Target, a phage tail tube protein from Lysinibacillus: MIFNFKDSVSVVGGIILTGFMDGTPVEAEKNEDTFSQHVGADGAVTYNESADETGTFTFTLKQDSSVLPMLDALLKSKEPFNVSITDSKRKKRVSGLNCHFSKNPTFSRGAEVDAVEYTILAAQYKED

Starting nanobody, numbered sequentially along its chain: EVQLVESGGGLVQPGGSLRLSCAASGFTFIFHVMSWVRQAPGKGLEWIGRIFSIGITEYNPSLESLVTISRDNSKNTLYLQMNSLRAEDTATYYCARDLGFYDFDNRMEFDYWGQGTTVTVSS

Structure prediction before any mutation:
């Protein structure tokens, strides 16, 4: 769990992200469990290892973040890009190759909260 | 098809300055991190620095005082300004498209390279 985002760098399509919201503004996860469990009618358990390498990144920024215009341009371009989150202090990196935004950004209701959430799908998701 | 074409190399005297250019095509330039890398004769690759989409730069600390990387996103062009050149700066200089990752052990991952432009620093 990345607890202190100020010790990490998030890069989306060549854009270093700034202006994060409080709380948990950076989330990354692999979309499929590495193994899934099937219980047969006789109670036998089978494990299936997923071949799915996809993942999802979620970034929540303040509405006044200086990078929003570039992120919106990237979204509108529909071009693939790469994502990384690197915490050098904890020696953790999460990366995504061949990424796209999954949808238009989600705005928080009430302008005073001023949050914008971007959801990004990665064709190849990797944690180190 | 992604293409990177370096230019501006040549012979320069010690203490001189030179600006290299890299023309990019076949991709949307503004959305990519770009790097300069050099290779002196008989030596390995040496990373010079990189520039992110909105102009933030990172440099090899040993070269930071000698170089400035810039980009003109309207012209799809990457630049390397080199000042106070020395004989040891003689090298082939490459433009590369950087994956933009931070890495603890392997900082430089590139997916496309130019053919390079040669700079010779000699009196």
């Amino acid at each position: 769990m990345i607890f202190n985002f100020k010790d990490s760098v998030s890069v989306v399509g060549g854009i270093i992200l700034t202006g994060f919201m409080d709380g948990t503004p950076v989330e990354a996860e692999k979309n499929e469990d590495t193994f899934s469990q099937h219980v047969g009618a006789d109670g036998a358990v089978t494990y299936n290892e997923s071949a799915d390498e996809t993942g999802t990144f979620t970034f929540t920024l303040k509405q006044d973040s200086s990078v929003l215009p570039m992120l919106d341009a990237l979204l509108k371009s529909k071009e693939p890009f790469n994502v990384s989150i690197t915490d050098s202090k904890r020696k953790k990196r999460v990366s995504g190759l061949n990424c796209h935004f999954s949808k238009n950004p989600t705005f928080s209701r009430g302008a005073e909260v001023d949050a914008v959430e971007y959801t990004i799908l990665a064709a190849q998701y990797k944690e180190d | 098809e992604v293409q990177l074409v370096e230019s501006g190399g040549g012979l320069v005297q010690p203490g001189g300055s030179l600006r290299l250019s890299c023309a990019a095509s076949g991709f949307t330039f503004i959305f990519h991190v770009m790097s300069w890398v050099r290779q002196a004769p008989g030596k390995g690759l040496e990373w010079i620095g990189r520039i992110f989409s909105i102009g933030i730069t990172e440099y090899n600390p040993s070269l930071e005082s000698l170089v400035t990387i810039s980009r003109d996103n309207s012209k799809n062009t990457l630049y390397l300004q080199m000042n106070s050149l020395r004989a040891e700066d003689t090298a082939t200089y490459y433009c590369a498209r950087d994956l933009g990752f931070y890495d603890f052990d392997n900082r430089m991952e590139f997916d496309y390279w130019g053919q390079g432009t040669t700079v010779t620093v000699s009196s």

All structures and outcomes here are computed predictions, not laboratory measurements.

## Round 1: L99I

What happens when Leu99, in the binder's CDR3, becomes its isomer isoleucine?

Predicted affinity rises, and L99I is carried forward. Leu99 only grazes target Asn82, whereas Ile99 forms a backbone hydrogen bond to it. Binder Phe101 gains target Val83 and binder Tyr102 bonds to target Ser84, though binder Phe104 leaves target Lys91 and Lys92. The differently shaped hydrophobic side chain may seat the whole loop better.

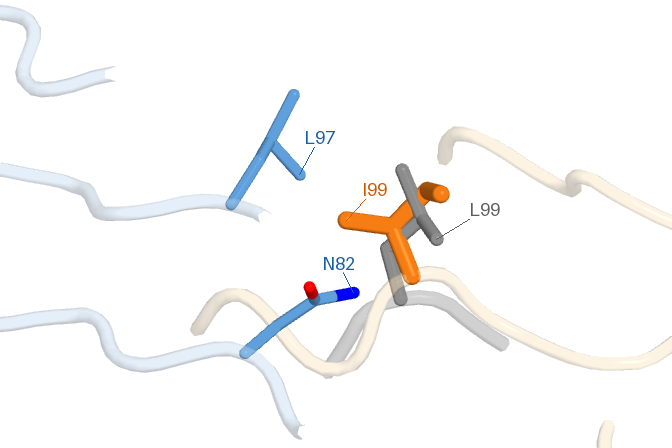
L99I near target Asn82 and Leu97, with the old side chain gray, the new one orange and target residues blue. Only one of the repeated predictions is pictured each time, with dashes for its possible hydrogen bonds; only those that persist from model to model count as bonds in the text.

## Round 2: F52L and G100L

How does the binder fare with leucine at both position 52 in CDR2 and position 100 in CDR3?

The pair brings a large predicted loss and is dropped. In the running best, Phe52 rests against target Val11 and Ile16, while Gly100 skims target Val11 and Ser84. The variant cannot be placed reliably. Lost aromatic packing or crowding at the former glycine could each be responsible.

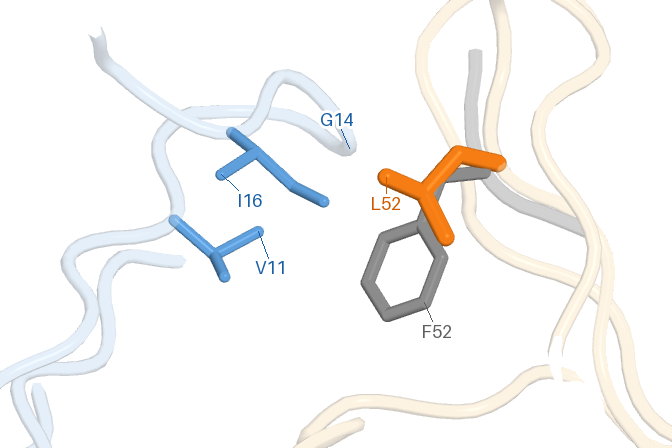
F52L with target Val11, Gly14 and Ile16.

## Round 3: G100F

What if binder Gly100 alone changes, this time to phenylalanine?

The modelled interaction gets weaker, so glycine stays. The ring finds no lasting partner and the binder shifts, separating its Ile99 from target Asn82 and its Phe101 from target Val83 and Ser84. Glycine's small size or backbone freedom probably lets CDR3 lie against the target's strands, which would also fit round 2.

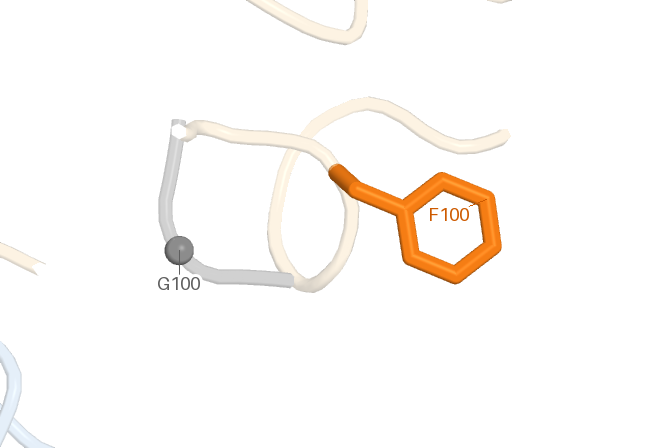
G100F, with the old binder laid onto the new pose and no target residue near enough to draw.

## Round 4: S53P

What does proline do in place of Ser53 in the binder's CDR2?

S53P is predicted to be deleterious and is set aside. Serine hydrogen-bonds to the backbone of target Gly13 and Gly14, and also pairs its own backbone with Gly14. Proline still touches Gly14, but has neither a hydroxyl nor an amide hydrogen, and these bonds disappear. That likely explains the loss, along with lapsed contacts such as binder Phe52 against target Val11.

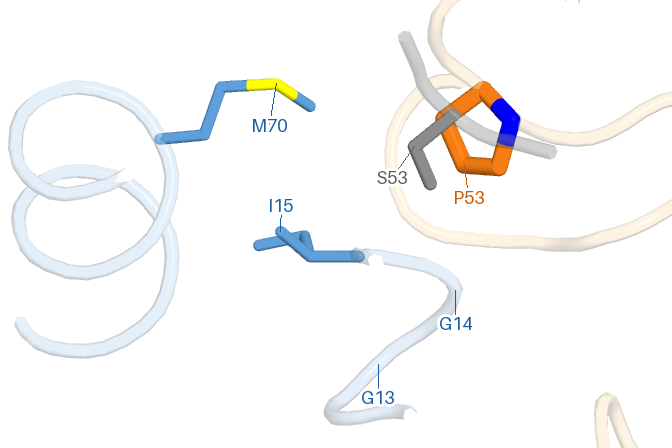
S53P beside target Gly13, Gly14, Ile15 and Met70.

## Round 5: E109D

Does it matter if Glu109, in the binder's CDR3, is shortened to aspartate?

The result is a predicted gain, and E109D joins L99I in the running best. Neither acid contacts the target consistently. Elsewhere, binder Phe31 loses target Met70, and binder Ser53 loses its bond to target Gly13 and its packing against Gly14. The contacts do not explain this improvement.

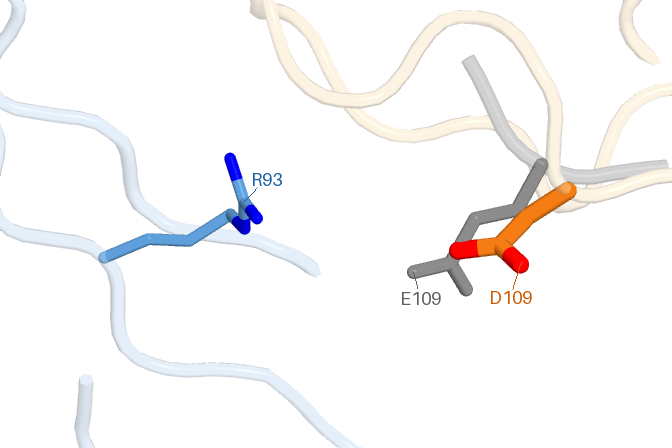
E109D with target Arg93.

## Round 6: T28D and S53D

What follows from placing aspartate at binder positions 28, in CDR1, and 53, in CDR2?

Predicted affinity falls sharply, and neither mutation is kept. Beforehand, Thr28 hydrogen-bonds to target Glu79 and Ser53 to the backbone of target Gly14; afterward, no trustworthy binding arrangement emerges. Binder Asp28 may repel the glutamate, and a charged Asp53 cannot donate a hydrogen bond as serine's hydroxyl does. The two effects cannot be separated here.

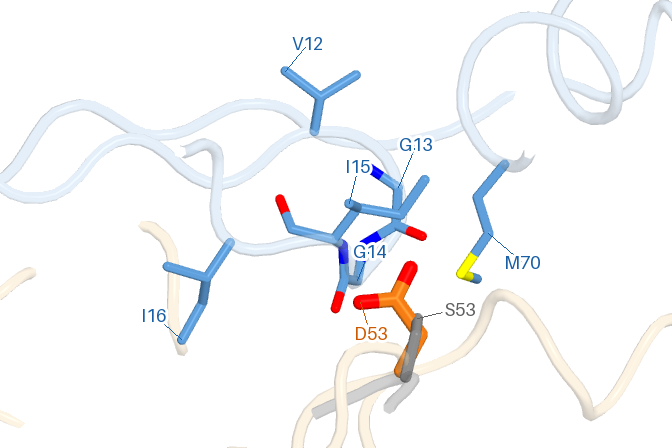
S53D, laid onto the earlier design's pose, near target Val12 through Ile16 and Met70.

## Round 7: F31D

How does the design respond when Phe31 in CDR1 becomes aspartate?

This mutation is predicted to be severely damaging, and the running best stands. Phe31 lies against Ala73 and Leu74 on a target helix, but with aspartate the binder's placement becomes uncertain. A short, charged side chain is costly to strip of water and is presumably a poor cover for this nonpolar patch.

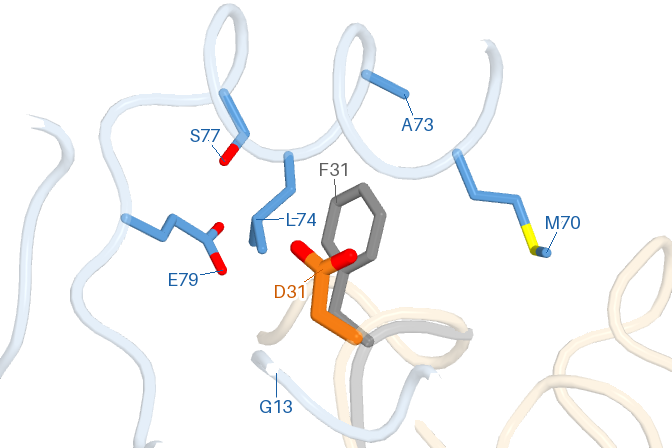
F31D with target residues including Met70, Ala73, Leu74 and Ser77.

## Round 8: D103S

What is the effect of exchanging Asp103 in the binder's CDR3 for serine?

There is a predicted loss, so aspartate remains. Asp103 forms a salt bridge with target Arg93, whereas the shorter, uncharged serine hardly reaches it. With no other contact changing, the missing charge pair is the likely cause.

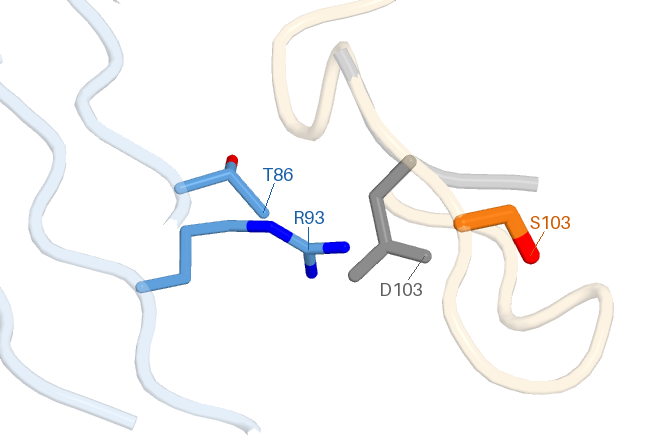
D103S near target Thr86 and Arg93.

## Round 9: S53A and I99L

What if binder Ser53 becomes alanine while Ile99 returns to leucine?

The modelled interaction gets much weaker, and both mutations are discarded. Ala53 keeps the backbone pairing with target Gly14 but lacks serine's additional hydrogen bond. Leu99 keeps the backbone bond to target Asn82 but loses the contact Ile99 makes with target Leu97. Both may contribute: round 1 already favors isoleucine, while alanine's share is not isolated.

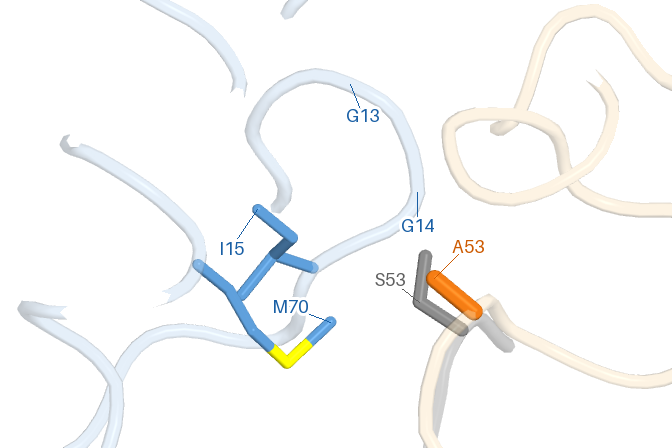
S53A alongside target Gly13, Gly14, Ile15 and Met70.

## Round 10: F31I

How does isoleucine, another hydrophobic residue, compare with phenylalanine at binder position 31?

It produces a large predicted loss, leaving Phe31 in place. Ile31 still meets target Leu74 and gains a backbone hydrogen bond with target Gly14, but no longer reaches Ala73. New contacts from binder Ile99 and Phe101 to target Asn82 do not compensate. Together with round 7, this suggests that the helix favors a broad ring, beyond hydrophobicity alone.

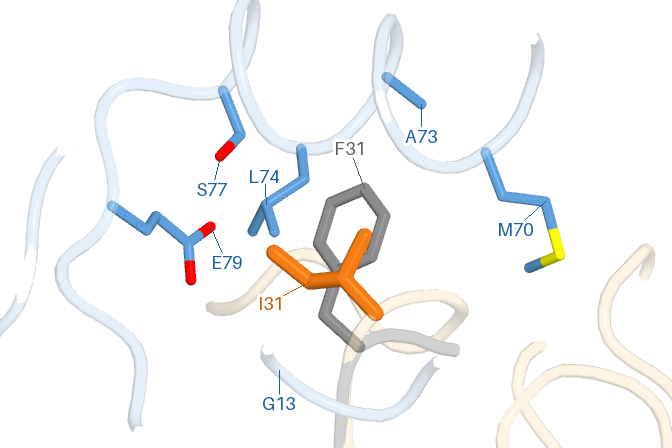
F31I facing target residues including Met70, Ala73 and Leu74.

## Round 11: F101I

What does the same exchange do at Phe101 in the binder's CDR3?

F101I is predicted to be neutral, and the running best keeps phenylalanine. Isoleucine preserves the ring's contacts with target Ser84, Arg93, Ser95 and Leu97 and adds Asn82, while binder Phe31 picks up target Met70, Ser77 and Glu79. This strand surface appears to accept either aromatic or aliphatic bulk.

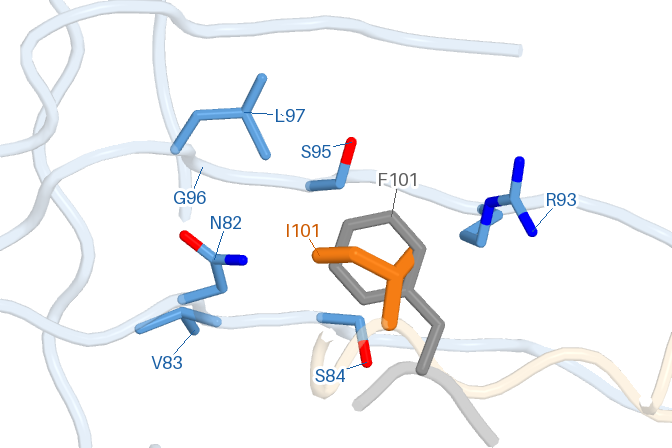
F101I among target residues including Asn82, Ser84, Arg93, Ser95 and Leu97.

## Round 12: I54L and D111E

What comes of combining two conservative binder mutations, I54L in CDR2 and D111E in CDR3?

Together they are predicted to be beneficial, and both enter the running best. Leu54 touches target Met70, as isoleucine does. Asp111 has no persistent target partner, but the longer Glu111 hydrogen-bonds to target Asn82. Binder Phe31 and Ser53 also regain packing against target Met70 and Gly14, respectively. Glutamate's extra reach is a plausible contributor, though neither mutation can be credited alone.

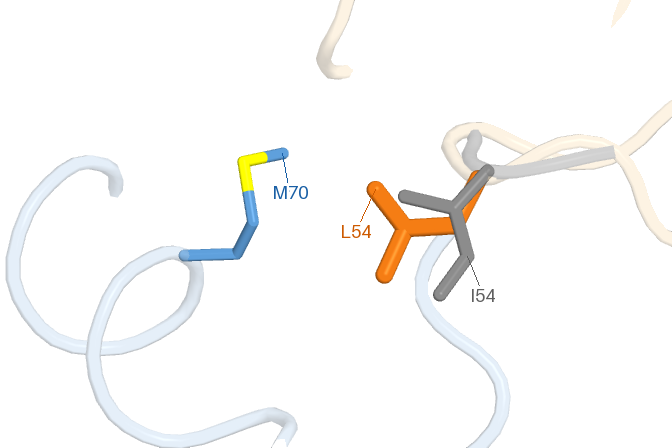
I54L next to target Met70.

## Round 13: S53Q

How does a longer polar residue, glutamine, fare at binder position 53?

Predicted affinity falls, so serine is retained. Gln53 holds the backbone pairing with target Gly14 but loses serine's other bonds to Gly13 and Gly14. It instead leans on target Met70, which binder Leu54 ceases to touch. As with the other replacements here, the likely problem is the absence of a small hydroxyl that fits against the target loop.

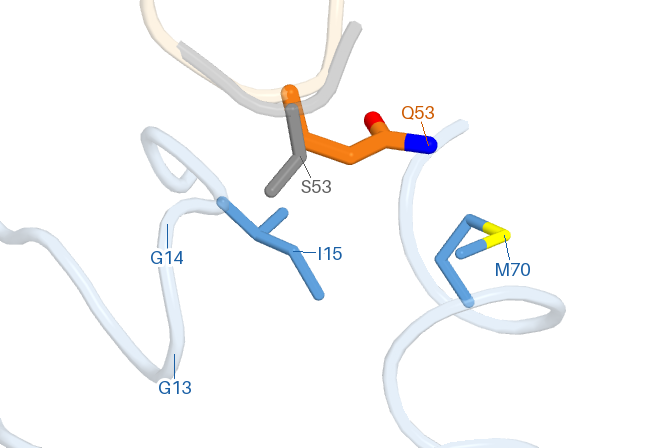
S53Q with target Gly13, Gly14, Ile15 and Met70.

## Round 14: I99T

What happens if binder Ile99 becomes threonine, which is similarly branched but smaller and polar?

I99T is predicted to be damaging and is not adopted. Threonine only brushes target Gly13 and Asn82, giving up isoleucine's backbone bond to Asn82 and its contact with Leu97. Binder Phe101 also leaves target Arg93, and binder Tyr102 loses its bond to target Thr86. Since leucine also fares worse, the position seems to need both isoleucine's shape and its nonpolar bulk.

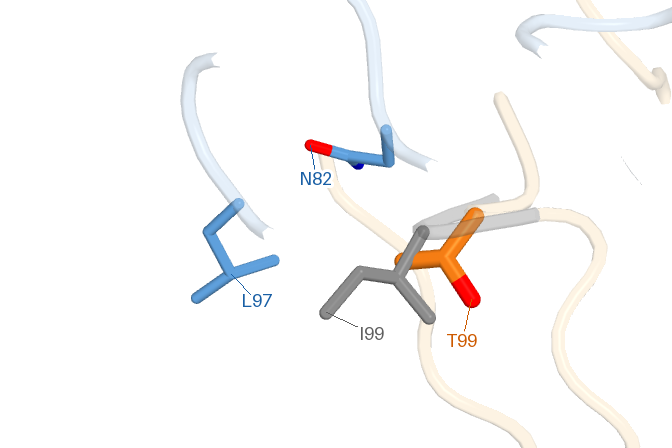
I99T near target Asn82 and Leu97.

## Round 15: T28H

What difference does histidine make in place of Thr28 in the binder's CDR1?

Predicted affinity is essentially unchanged, and threonine stays. His28 keeps the hydrogen bond to target Glu79 and also rests against that residue. Binder Tyr102 and Phe104 add contacts with target Ser84 and Ser88, respectively, without evident benefit. Either hydrogen-bond donor seems adequate opposite the glutamate.

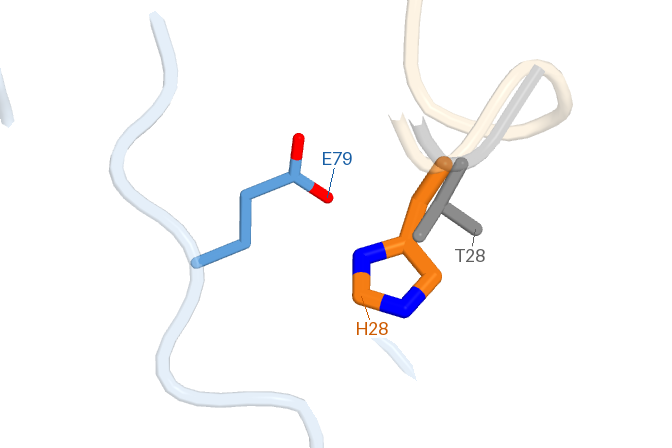
T28H beside target Glu79.

## Round 16: H32K

How does lysine compare with His32 in the binder's CDR1?

H32K is predicted to be tolerated but offers no advantage, so it is not carried forward. Histidine makes only glancing contact with target Gly13, and lysine adds equally faint contacts with target Pro80 and Phe81. Neither side chain appears to contribute much to the interface.

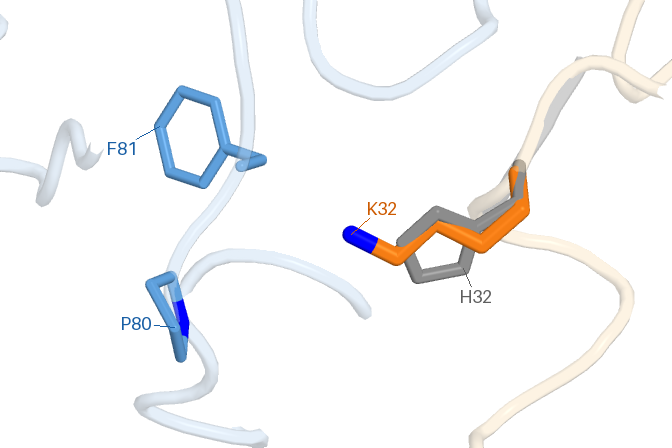
H32K near target Pro80 and Phe81.

## What the target wants

The best design overall carries L99I, E109D, I54L and D111E. Its interface is modelled with confidence, and its predicted gain over the start is large.

Final sequence: EVQLVESGGGLVQPGGSLRLSCAASGFTFIFHVMSWVRQAPGKGLEWIGRIFSLGITEYNPSLESLVTISRDNSKNTLYLQMNSLRAEDTATYYCARDIGFYDFDNRMDFEYWGQGTTVTVSS

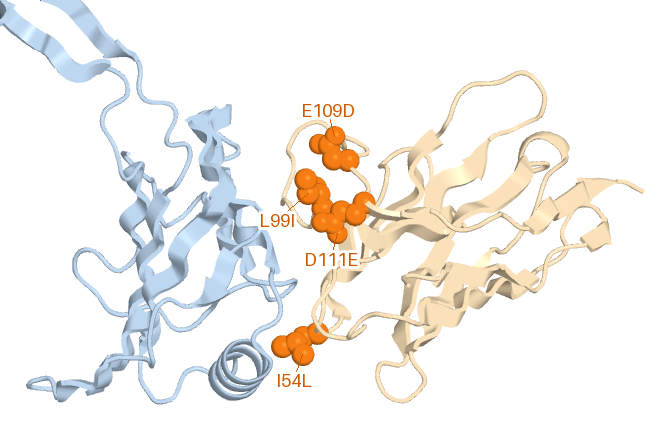
The whole final complex, with the target pale blue, the binder pale orange and side chains that differ from the start as orange spheres.

Against the target's helix, the predictions favor an aromatic ring at binder position 31, covering target Met70, Ala73, Leu74 and Ser77, with binder Ile30 and Leu54 also meeting the methionine. At the target's Gly13 and Gly14 loop they favor the small hydroxyl of binder Ser53. Nearby, nonpolar binder Phe52 and Ile56 cover the patch formed by target Val11 and Ile16.

Along the target's strands, the favored CDR3 has isoleucine at 99, glycine at 100, a bulky hydrophobic residue at 101 and an acid at 103 to pair with target Arg93. Binder Glu111, which reaches target Asn82, is favored together with Leu54, and binder Asp109 is favored for reasons the contacts leave open. Binder positions 28, 32 and 101 show some latitude.

The predictions argue against removing the ring at binder position 31, replacing serine at 53, using leucine or threonine at 99, adding bulk at 100 or neutralizing 103. An acid opposite target Glu79 is also suspect, although that evidence comes only from a paired mutation.